A binder for this site on protein-glutamate methylesterase from Pseudomonadota had to reconcile several kinds of chemistry. A nonpolar patch of methionine, proline and phenylalanine lay beside glycines whose polar backbone was open to hydrogen bonding, while the adjoining helix displayed charges of both signs.

The target sequence was: MKAPLVTSEKLIIIGASTGGTEAIRAVLEPLPANAPAILITQHMPGGFTRSFAERLDRLCRITVKEATDGERILPGHAYIAPGDQHLKLARSGANYVARLDSGPPVNRHRPSVDVLFHSAAQHAGKNSIGVILTGMGKDGAVGLLEMRQAGAPTIAQNEQSCGLRYAP

The starting binder, a 119-residue nanobody, was: QWQLVESGGGLVQAGGSLRLSCTASGFTVSTNEVGWYRQTAGNEREWVAFINTEDETDYADSVKGRFTISRDNAKNTVYLQMNSLKPEDTAVYYCLTLRYVFGSTFAYWGQGTPVTVSS

The predicted pose of the binder on its target:
């Protein structure tokens, strides 16, 4: 068979609003080194996102880094959207790659959770799992629905009153 | 009560230098990360430089090699030394810190200091 590299591995797509840094740590720290690939948009300014990724990398068994444009998305790695840029999932042949976009803010955020989730719905569909941590803010709601409609399981976590909590 | 106040901006000729100061009150720069950002008319703020509590620094590509961020804990101040200034460095410069409180993150911006680089 001349099929390209298998793309059947699940991708975990996480969006978090202000205050999500502890929630992200709590999700990532217990993961084994061979966990599925993870893409994360946390609302956070440039400079701070690199520092956040470096702290998580020291605490976790998986590799955590700020995403670089065009890099291949690999299992055992978590990729954090740089502040002041949008992170998107894209394809390059049979591979998933990170795409960074310096376009205008979406829902008043850059990075925007909706931008990441939309790209995951478009390029991974049911091969992805959508997760919102910390709140039901405007950014992320539309994109999470798009992921669900593309066949992805979705999880919404809020401080107790989240309306989107659902066990797939 | 957390405040940041920028100073040191002004008019300078291309090739010149300026040092900006970001003085904190209500918290200490020794235990908080600080970033410098700039904004030109009609555009959004763009990141310039960052310093963490371990004195590790990072810079936007457009300023690497020309700008240096540093900290003076005794004066509770973060500096941005800007050398080899170009007209495209003309902007209002802001410093920022984040305050992490359980379940929340708060951004504290200074008021900004204008820098004009003439050709």
């Amino acid at each position: 068979m001349k099929a390209p590299l298998v793309t059947s591995e699940k991708l975990i797509i996480i969006g978090a609003s202000t205050g999500g840094t502890e929630a992200i740590r709590a999700v990532l720290e217990p993961l084994p080194a061979n966990a599925p690939a993870i893409l994360i948009t946390q609302h956070m300014p440039g400079g701070f996102t690199r520092s956040f990724a470096e702290r998580l990398d020291r605490l976790c068994r998986i590799t955590v880094k700020e995403a670089t444009d065009g890099e291949r998305i690999l299992p055992g790695h978590a990729y954090i959207a740089p502040g002041d840029q949008h992170l998107k999932l894209a394809r390059s042949g049979a591979n998933y790659v990170a795409r960074l976009d310096s376009g205008p803010p979406v829902n008043r955020h850059r990075p925007s959770v909706d931008v990441l989730f939309h790209s995951a719905a478009q390029h991974a569909g049911k091969n992805s799992i959508g997760v919102i941590l910390t709140g039901m803010g405007k950014d992320g709601a539309v994109g999470l629905l798009e992921m669900r409609q593309a066949g992805a399981p979705t999880i919404a976590q809020n401080e107790q009153s989240c309306g989107l909590r659902y066990a797939p | 009560q957390w405040q940041l106040v920028e100073s040191g901006g002004g008019l300078v000729q291309a090739g010149g230098s300026l040092r900006l100061s970001c003085t904190a009150s209500g918290f200490t720069v020794s235990t908080n990360e600080v970033g410098w950002y700039r904004q030109t008319a009609g555009n959004e703020r763009e990141w310039v430089a960052f310093i963490n509590t371990e004195d590790e620094t990072d810079y936007a590509d457009s300023v690497k090699g020309r700008f240096t961020i540093s900290r003076d804990n005794a004066k509770n101040t973060v500096y941005l030394q800007m050398n080899s200034l170009k007209p495209e460095d003309t902007a209002v410069y802001y410093c920022l810190t984040l305050r992490y409180v359980f379940g929340s993150t708060f951004a504290y911006w200074g008021q900004g200091t204008p820098v004009t680089v003439s050709s």

Residues are numbered sequentially along each chain, not by an antibody scheme. All structures and outcomes here were predicted by computation, and none was tested by experiment. Each variant was made from the running best, initially the starting design.

The first variant combined E33->H in CDR1 with L98->V in CDR3. Binder E33 lay against target F48, hydrogen-bonded to S51 and formed a salt bridge with R55, while binder L98 covered target P45 and F48. For this variant, we'd expect binding to be far weaker than the running best's. No reliable binding geometry emerged. Removing a paired charge and shortening a nonpolar side chain could each have been responsible.

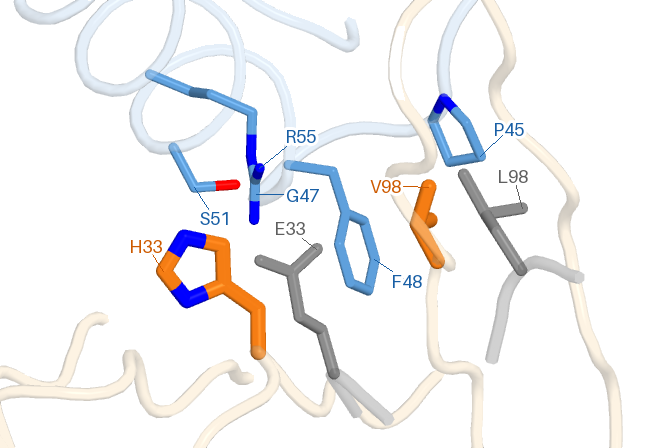
E33->H and L98->V, with old side chains gray, new ones orange, and target P45, G47, F48, S51 and R55 blue. Only one of the repeated predictions is pictured each time, with dashes for its possible hydrogen bonds; some don't hold up in repeat predictions, and the text doesn't count them.

E56->Y, in CDR2, came with T105->N, in CDR3. Binder E56 sat near the like charge of target E54, and binder T105 grazed target T18 and G19. The predicted effect was to reduce binding sharply relative to the running best. The nanobody could not be placed with confidence, so it remained unclear what outweighed any relief of repulsion.

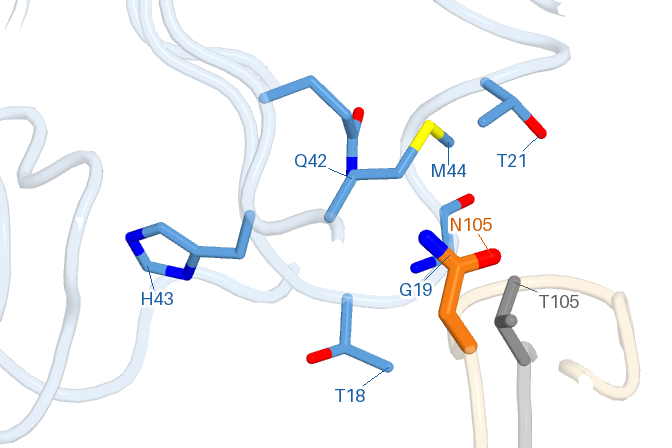
T105->N beside target T18, G19, T21, H43 and M44.

F50->E and L96->M altered two nonpolar binder residues: F50 of CDR2 rested on target G47, F48 and S51, and L96 of CDR3 on target P45 and F48. In terms of predicted binding, the pair was a large step backward. The complex was poorly defined. Burying a carboxylate against a phenyl ring would be costly, although the more flexible methionine may also have contributed.

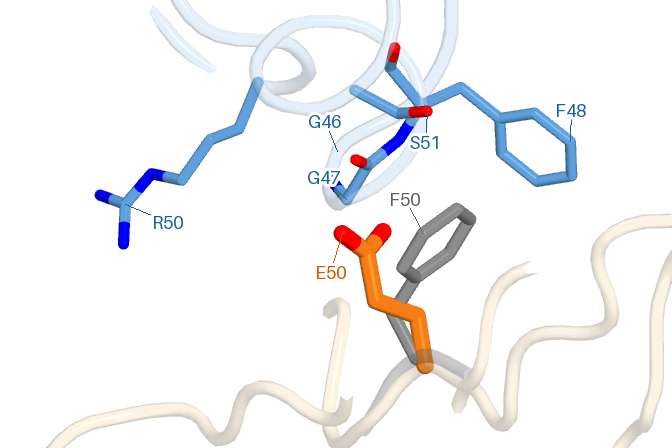
F50->E, overlaid on the earlier pose, near target G47, F48, R50 and S51.

V34->M changed a CDR1 residue with no steady target contact, and G103->D a CDR3 residue that skimmed target T18 and G19. We'd expect this variant to bind more strongly than the running best, and both mutations were carried forward. Binder M34 only brushed target F48, and binder D103 was similarly marginal at target G19 and E159. In the nanobody framework, the W47 backbone gained a hydrogen bond to target D84, while E44 lost its salt bridge to target R110. These contacts did not clearly explain the gain.

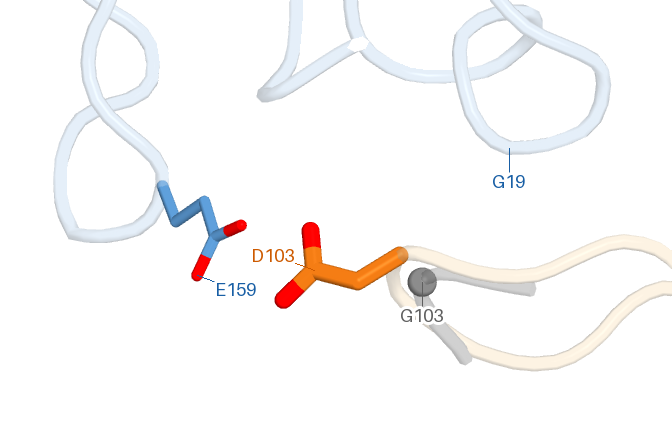
G103->D with target G19 and E159.

E33->M replaced the binder's partner for target F48, S51 and R55, while L98->Y enlarged the leucine on target P45 and F48. What this variant did to modelled binding was reduce it greatly. No dependable pose was found. Methionine could not supply the salt bridge, and tyrosine may have been too bulky for the leucine's place.

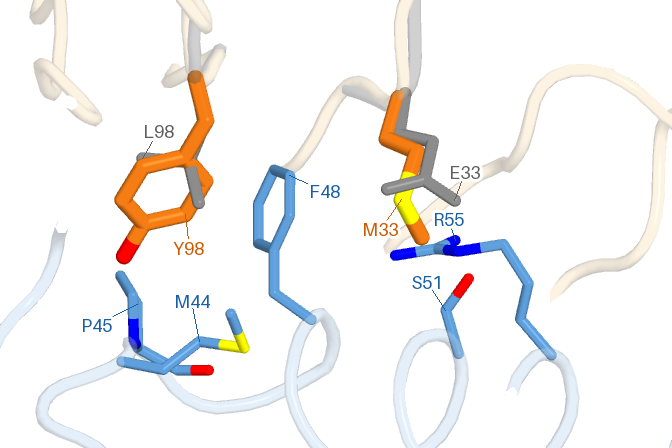
L98->Y and E33->M, overlaid on the earlier pose, with target M44, P45, F48, S51 and R55.

L96->A trimmed the binder's other leucine on target P45 and F48, and D103->G removed the aspartate near target G19 and E159. For predicted binding, this was a step backward from the running best. Binder A96 scarcely reached target F48, and G103 just met target G19. Although binder L98 gained contact with target M44, thinner coverage of the nonpolar patch was the likely cost.

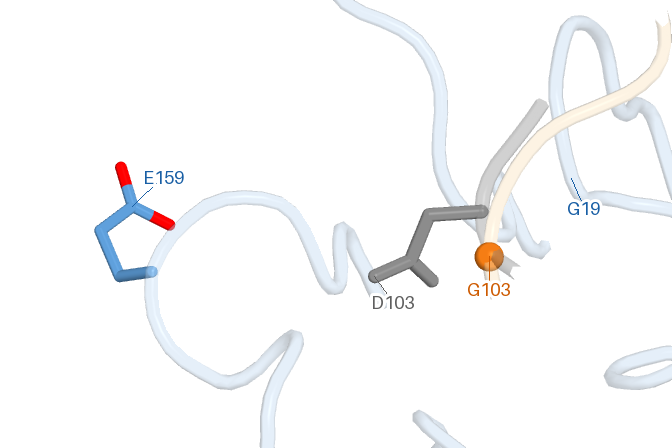
D103->G near target G19 and E159.

E33->D shortened the binder acid that engaged target F48, S51 and R55, again alongside D103->G at the edge of the interface. Here we'd expect weaker binding than the running best's. Binder D33 kept its contacts with target F48 and S51 but lost the bridge to R55, and binder G103 grazed target G19 and E22. Elsewhere, binder L98 met target M44, binder T105 hydrogen-bonded to target T21, and binder W47 lost its backbone bond to target D84. Aspartate probably offered the charge without the necessary reach.

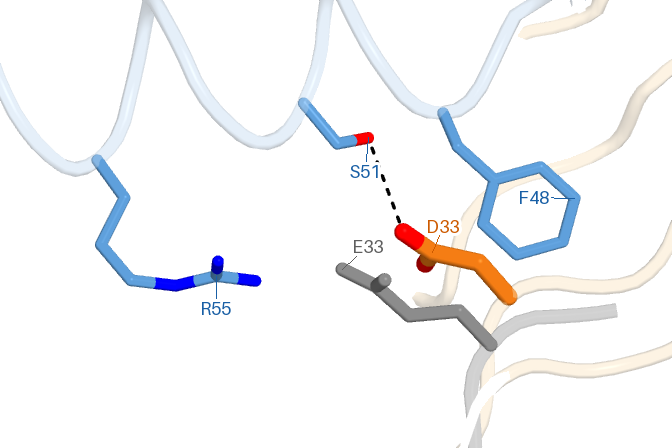
E33->D facing target F48, S51 and R55.

E56->K reversed the binder charge next to target E54, and D103->G removed the side chain that brushed target G19 and E159. The computed effect was to improve binding, and this variant became the running best. Binder K56 formed a salt bridge with target E54, while G103 lightly touched target G19 and E22. Binder W47 gained a hydrogen bond to the target's G46 backbone and contact with D84, though binder D58 lost its packing against target R50. Turning repulsion into attraction was the likeliest explanation, since D103->G had also appeared in two poorer variants, but neither mutation was tried alone.

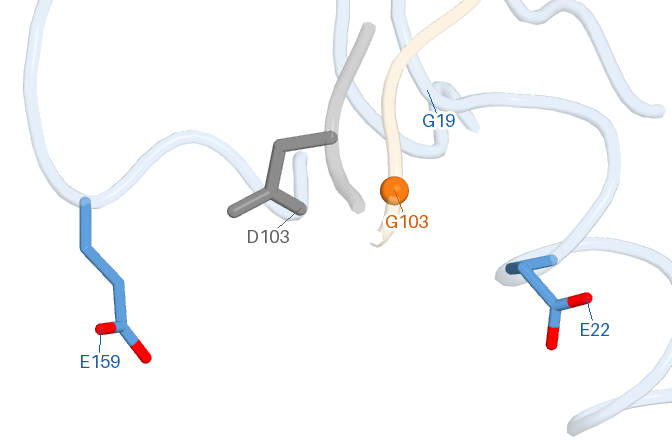
D103->G among target G19, E22 and E159.

G35->F put a ring on a CDR1 glycine that just reached target F48, and K56->F replaced the lysine paired with target E54. In terms of expected binding, this was a major setback. The model settled on no convincing arrangement. Phenylalanine could not preserve the ion pair, and there may have been no room for it at binder position 35.

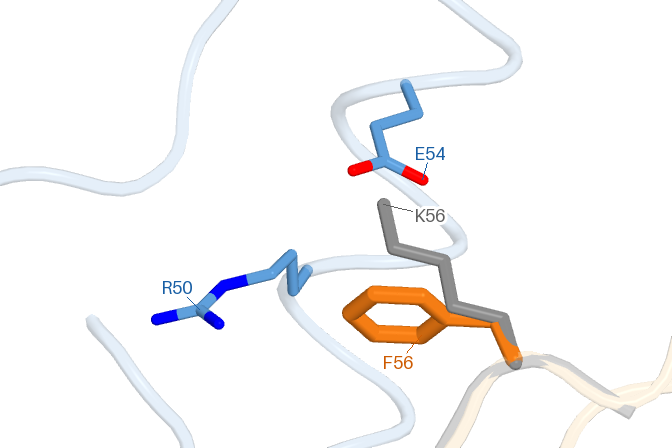
K56->F, overlaid on the earlier pose, beside target R50 and E54.

F50->M exchanged the binder ring lying on target G47, F48 and S51, and T97->N changed a CDR3 residue in marginal contact with target F48. For this variant, we'd expect much weaker binding than the running best's. Its pose was uncertain. Together with the earlier glutamate substitution, this suggested a need for a flat aromatic face at binder position 50, though both variants carried a second mutation.

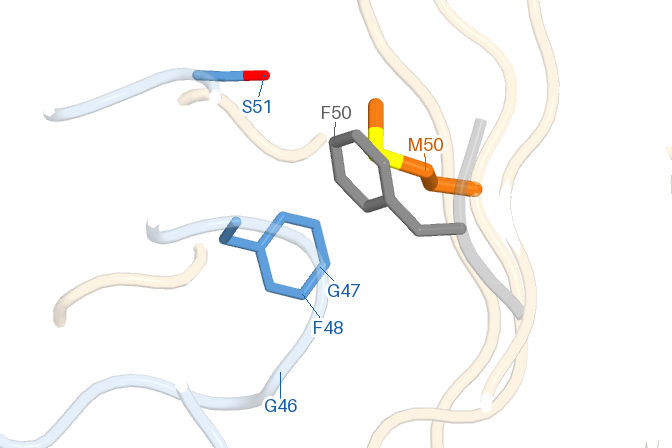
F50->M against target G46, G47, F48 and S51.

T105->Y and F106->M changed neighbours in CDR3, where T105 skimmed target G19 and T21 and F106 had no steady target contact. What the pair did to predicted binding was improve it, and both were kept in the new running best. Binder Y105 lay against target T18, H43 and M44, hydrogen-bonded to the H43 backbone, and made a backbone-to-backbone bond with T18. The binder's G103 backbone also gained a bond to target T21. Since binder M106 made no steady contact, the tyrosine, offering both a broad ring and a hydroxyl, seemed the more plausible contributor.

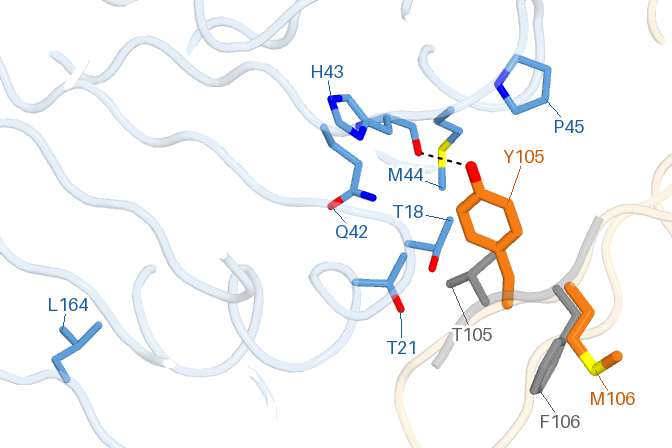
T105->Y and F106->M with target T18, T21, H43, M44 and L164.

L96->I rearranged the binder side chain on target P45 and F48, while G103->A added a methyl group where the binder backbone bonded to target T21. In terms of modelled binding, this was neither a gain nor a loss, and the running best stood. Binder I96 retained packing with target P45 but not F48, and binder A103 traded the hydrogen bond for contact with target E22. Both mutations may have been mild, or their effects may have cancelled.

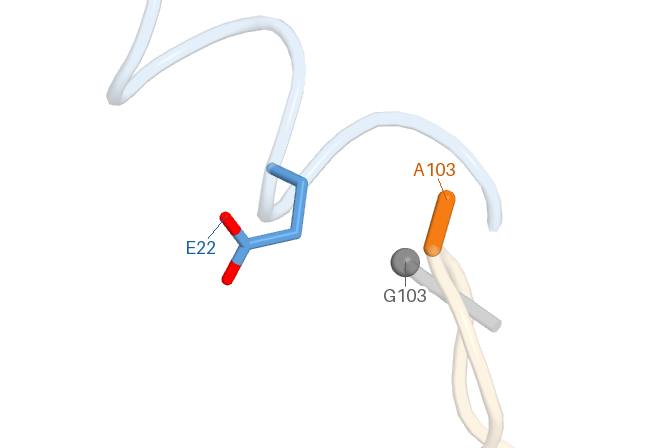
G103->A next to target E22.

G35->L enlarged the binder glycine beside target F48, and Y105->V replaced the ring spanning target T18, H43 and M44. We'd expect binding to fall far below the running best's. No trustworthy complex resulted. Crowding at binder position 35, as proposed for phenylalanine, and loss of the tyrosine's contacts were both plausible causes.

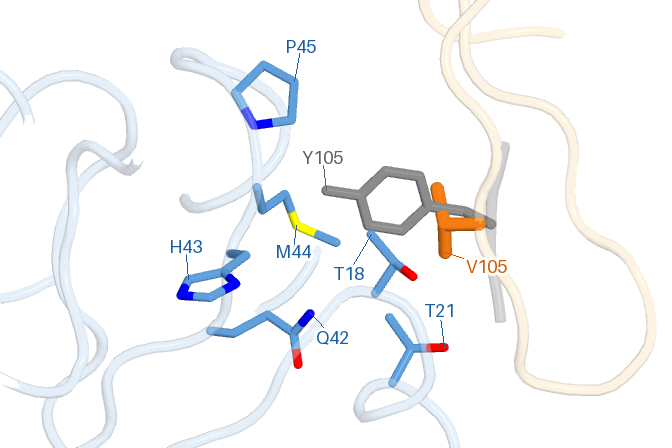
Y105->V, overlaid on the earlier pose, near target T18, H43 and M44.

E33->D shortened the binder's link to target R55, while Y105->S removed the ring from target T18, H43 and M44. The predicted result was a large reduction in binding. Binder D33 again held target F48 and S51 without the salt bridge, and binder S105 merely grazed target T18, G19 and T21. Binder W47 lost its packing with target G47, and binder G103 its bond to target T21. A hydroxyl on a short side chain apparently could not stand in for tyrosine.

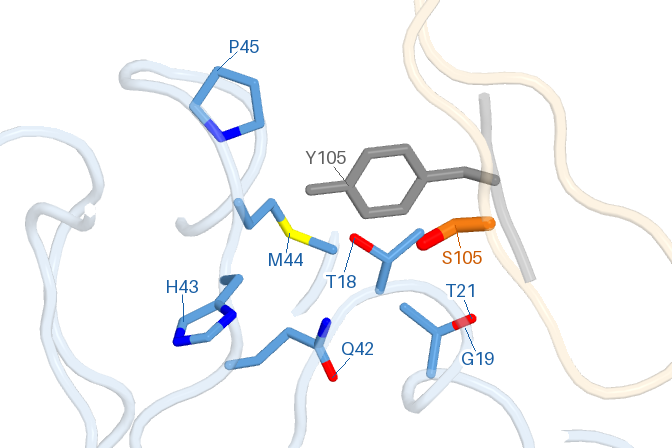
Y105->S with target T18, G19, T21, H43 and M44.

L96->A and Y105->S cut back the binder leucine on target P45 and F48 and the tyrosine on target T18, H43 and M44. For computed binding, this was a long step backward from the running best. Binder A96 hardly met target F48, and S105 only skimmed target T18 and G19. Binder W47 lost its hydrogen bond to target G46 and its packing with D84, and binder G103 let go of target T21. Shrinking both side chains probably loosened the surrounding interface.

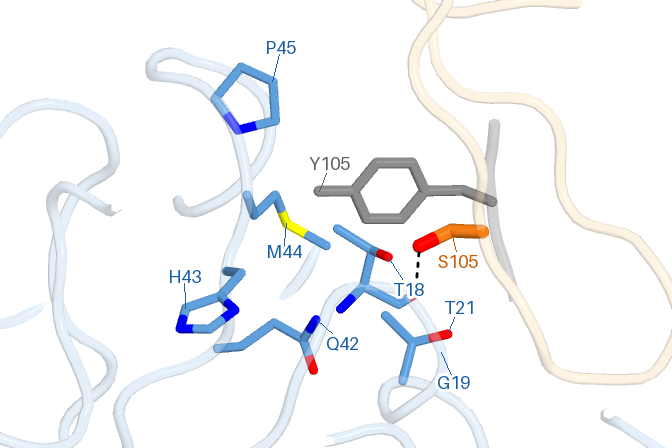
Y105->S beside target T18, G19, H43, M44 and P45.

E33->S and D58->S neutralized the binder acids paired with target R55 and R50, respectively. For this variant, we'd expect far weaker binding than the running best's. Its position on the target could not be established. Serine could sustain neither salt bridge, a likely cause, though the share of each mutation was unresolved.

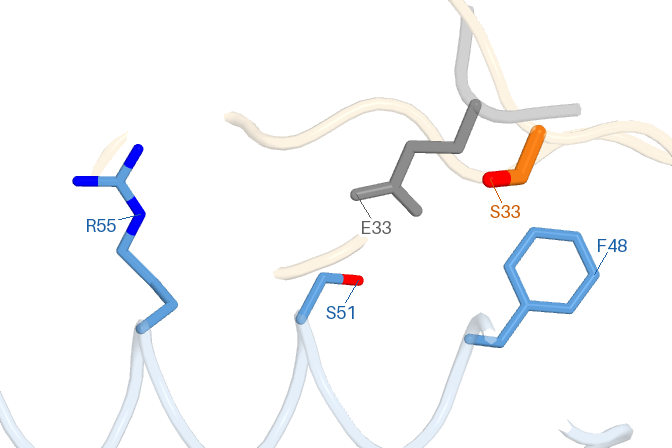
E33->S opposite target F48, S51 and R55.

The best design overall carried V34->M, E56->K, T105->Y and F106->M. It had a confidently modelled interface and was predicted to bind far better than the start.

Its sequence was: QWQLVESGGGLVQAGGSLRLSCTASGFTVSTNEMGWYRQTAGNEREWVAFINTEDKTDYADSVKGRFTISRDNAKNTVYLQMNSLKPEDTAVYYCLTLRYVFGSYMAYWGQGTPVTVSS

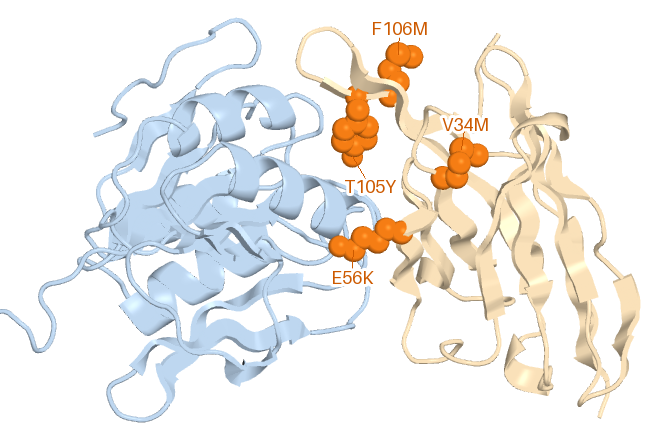
The whole final complex, with the target pale blue, the binder pale orange, and side chains that differ from the start as orange spheres.

The predictions favored a binder that covered the target's M44, P45 and F48 with nonpolar side chains, namely leucines at 96 and 98 and phenylalanine at 50. Framework Y37 and W47 added packing and hydrogen bonds to the target's G46 backbone. Along the helix, the preferred charges were complementary: binder E33 for target R55, binder K56 for target E54, and binder D58 for target R50. In CDR3, the favored design laid Y105 across target T18, H43 and M44, with binder G103 and S104 hydrogen-bonding nearby.

Because mutations came in pairs, the preferences at single positions remained inferences. The predictions tolerated isoleucine at binder position 96 together with alanine at 103. They argued against shortening or neutralizing E33, adding bulk at G35, replacing F50 or L98, and shrinking L96 or Y105.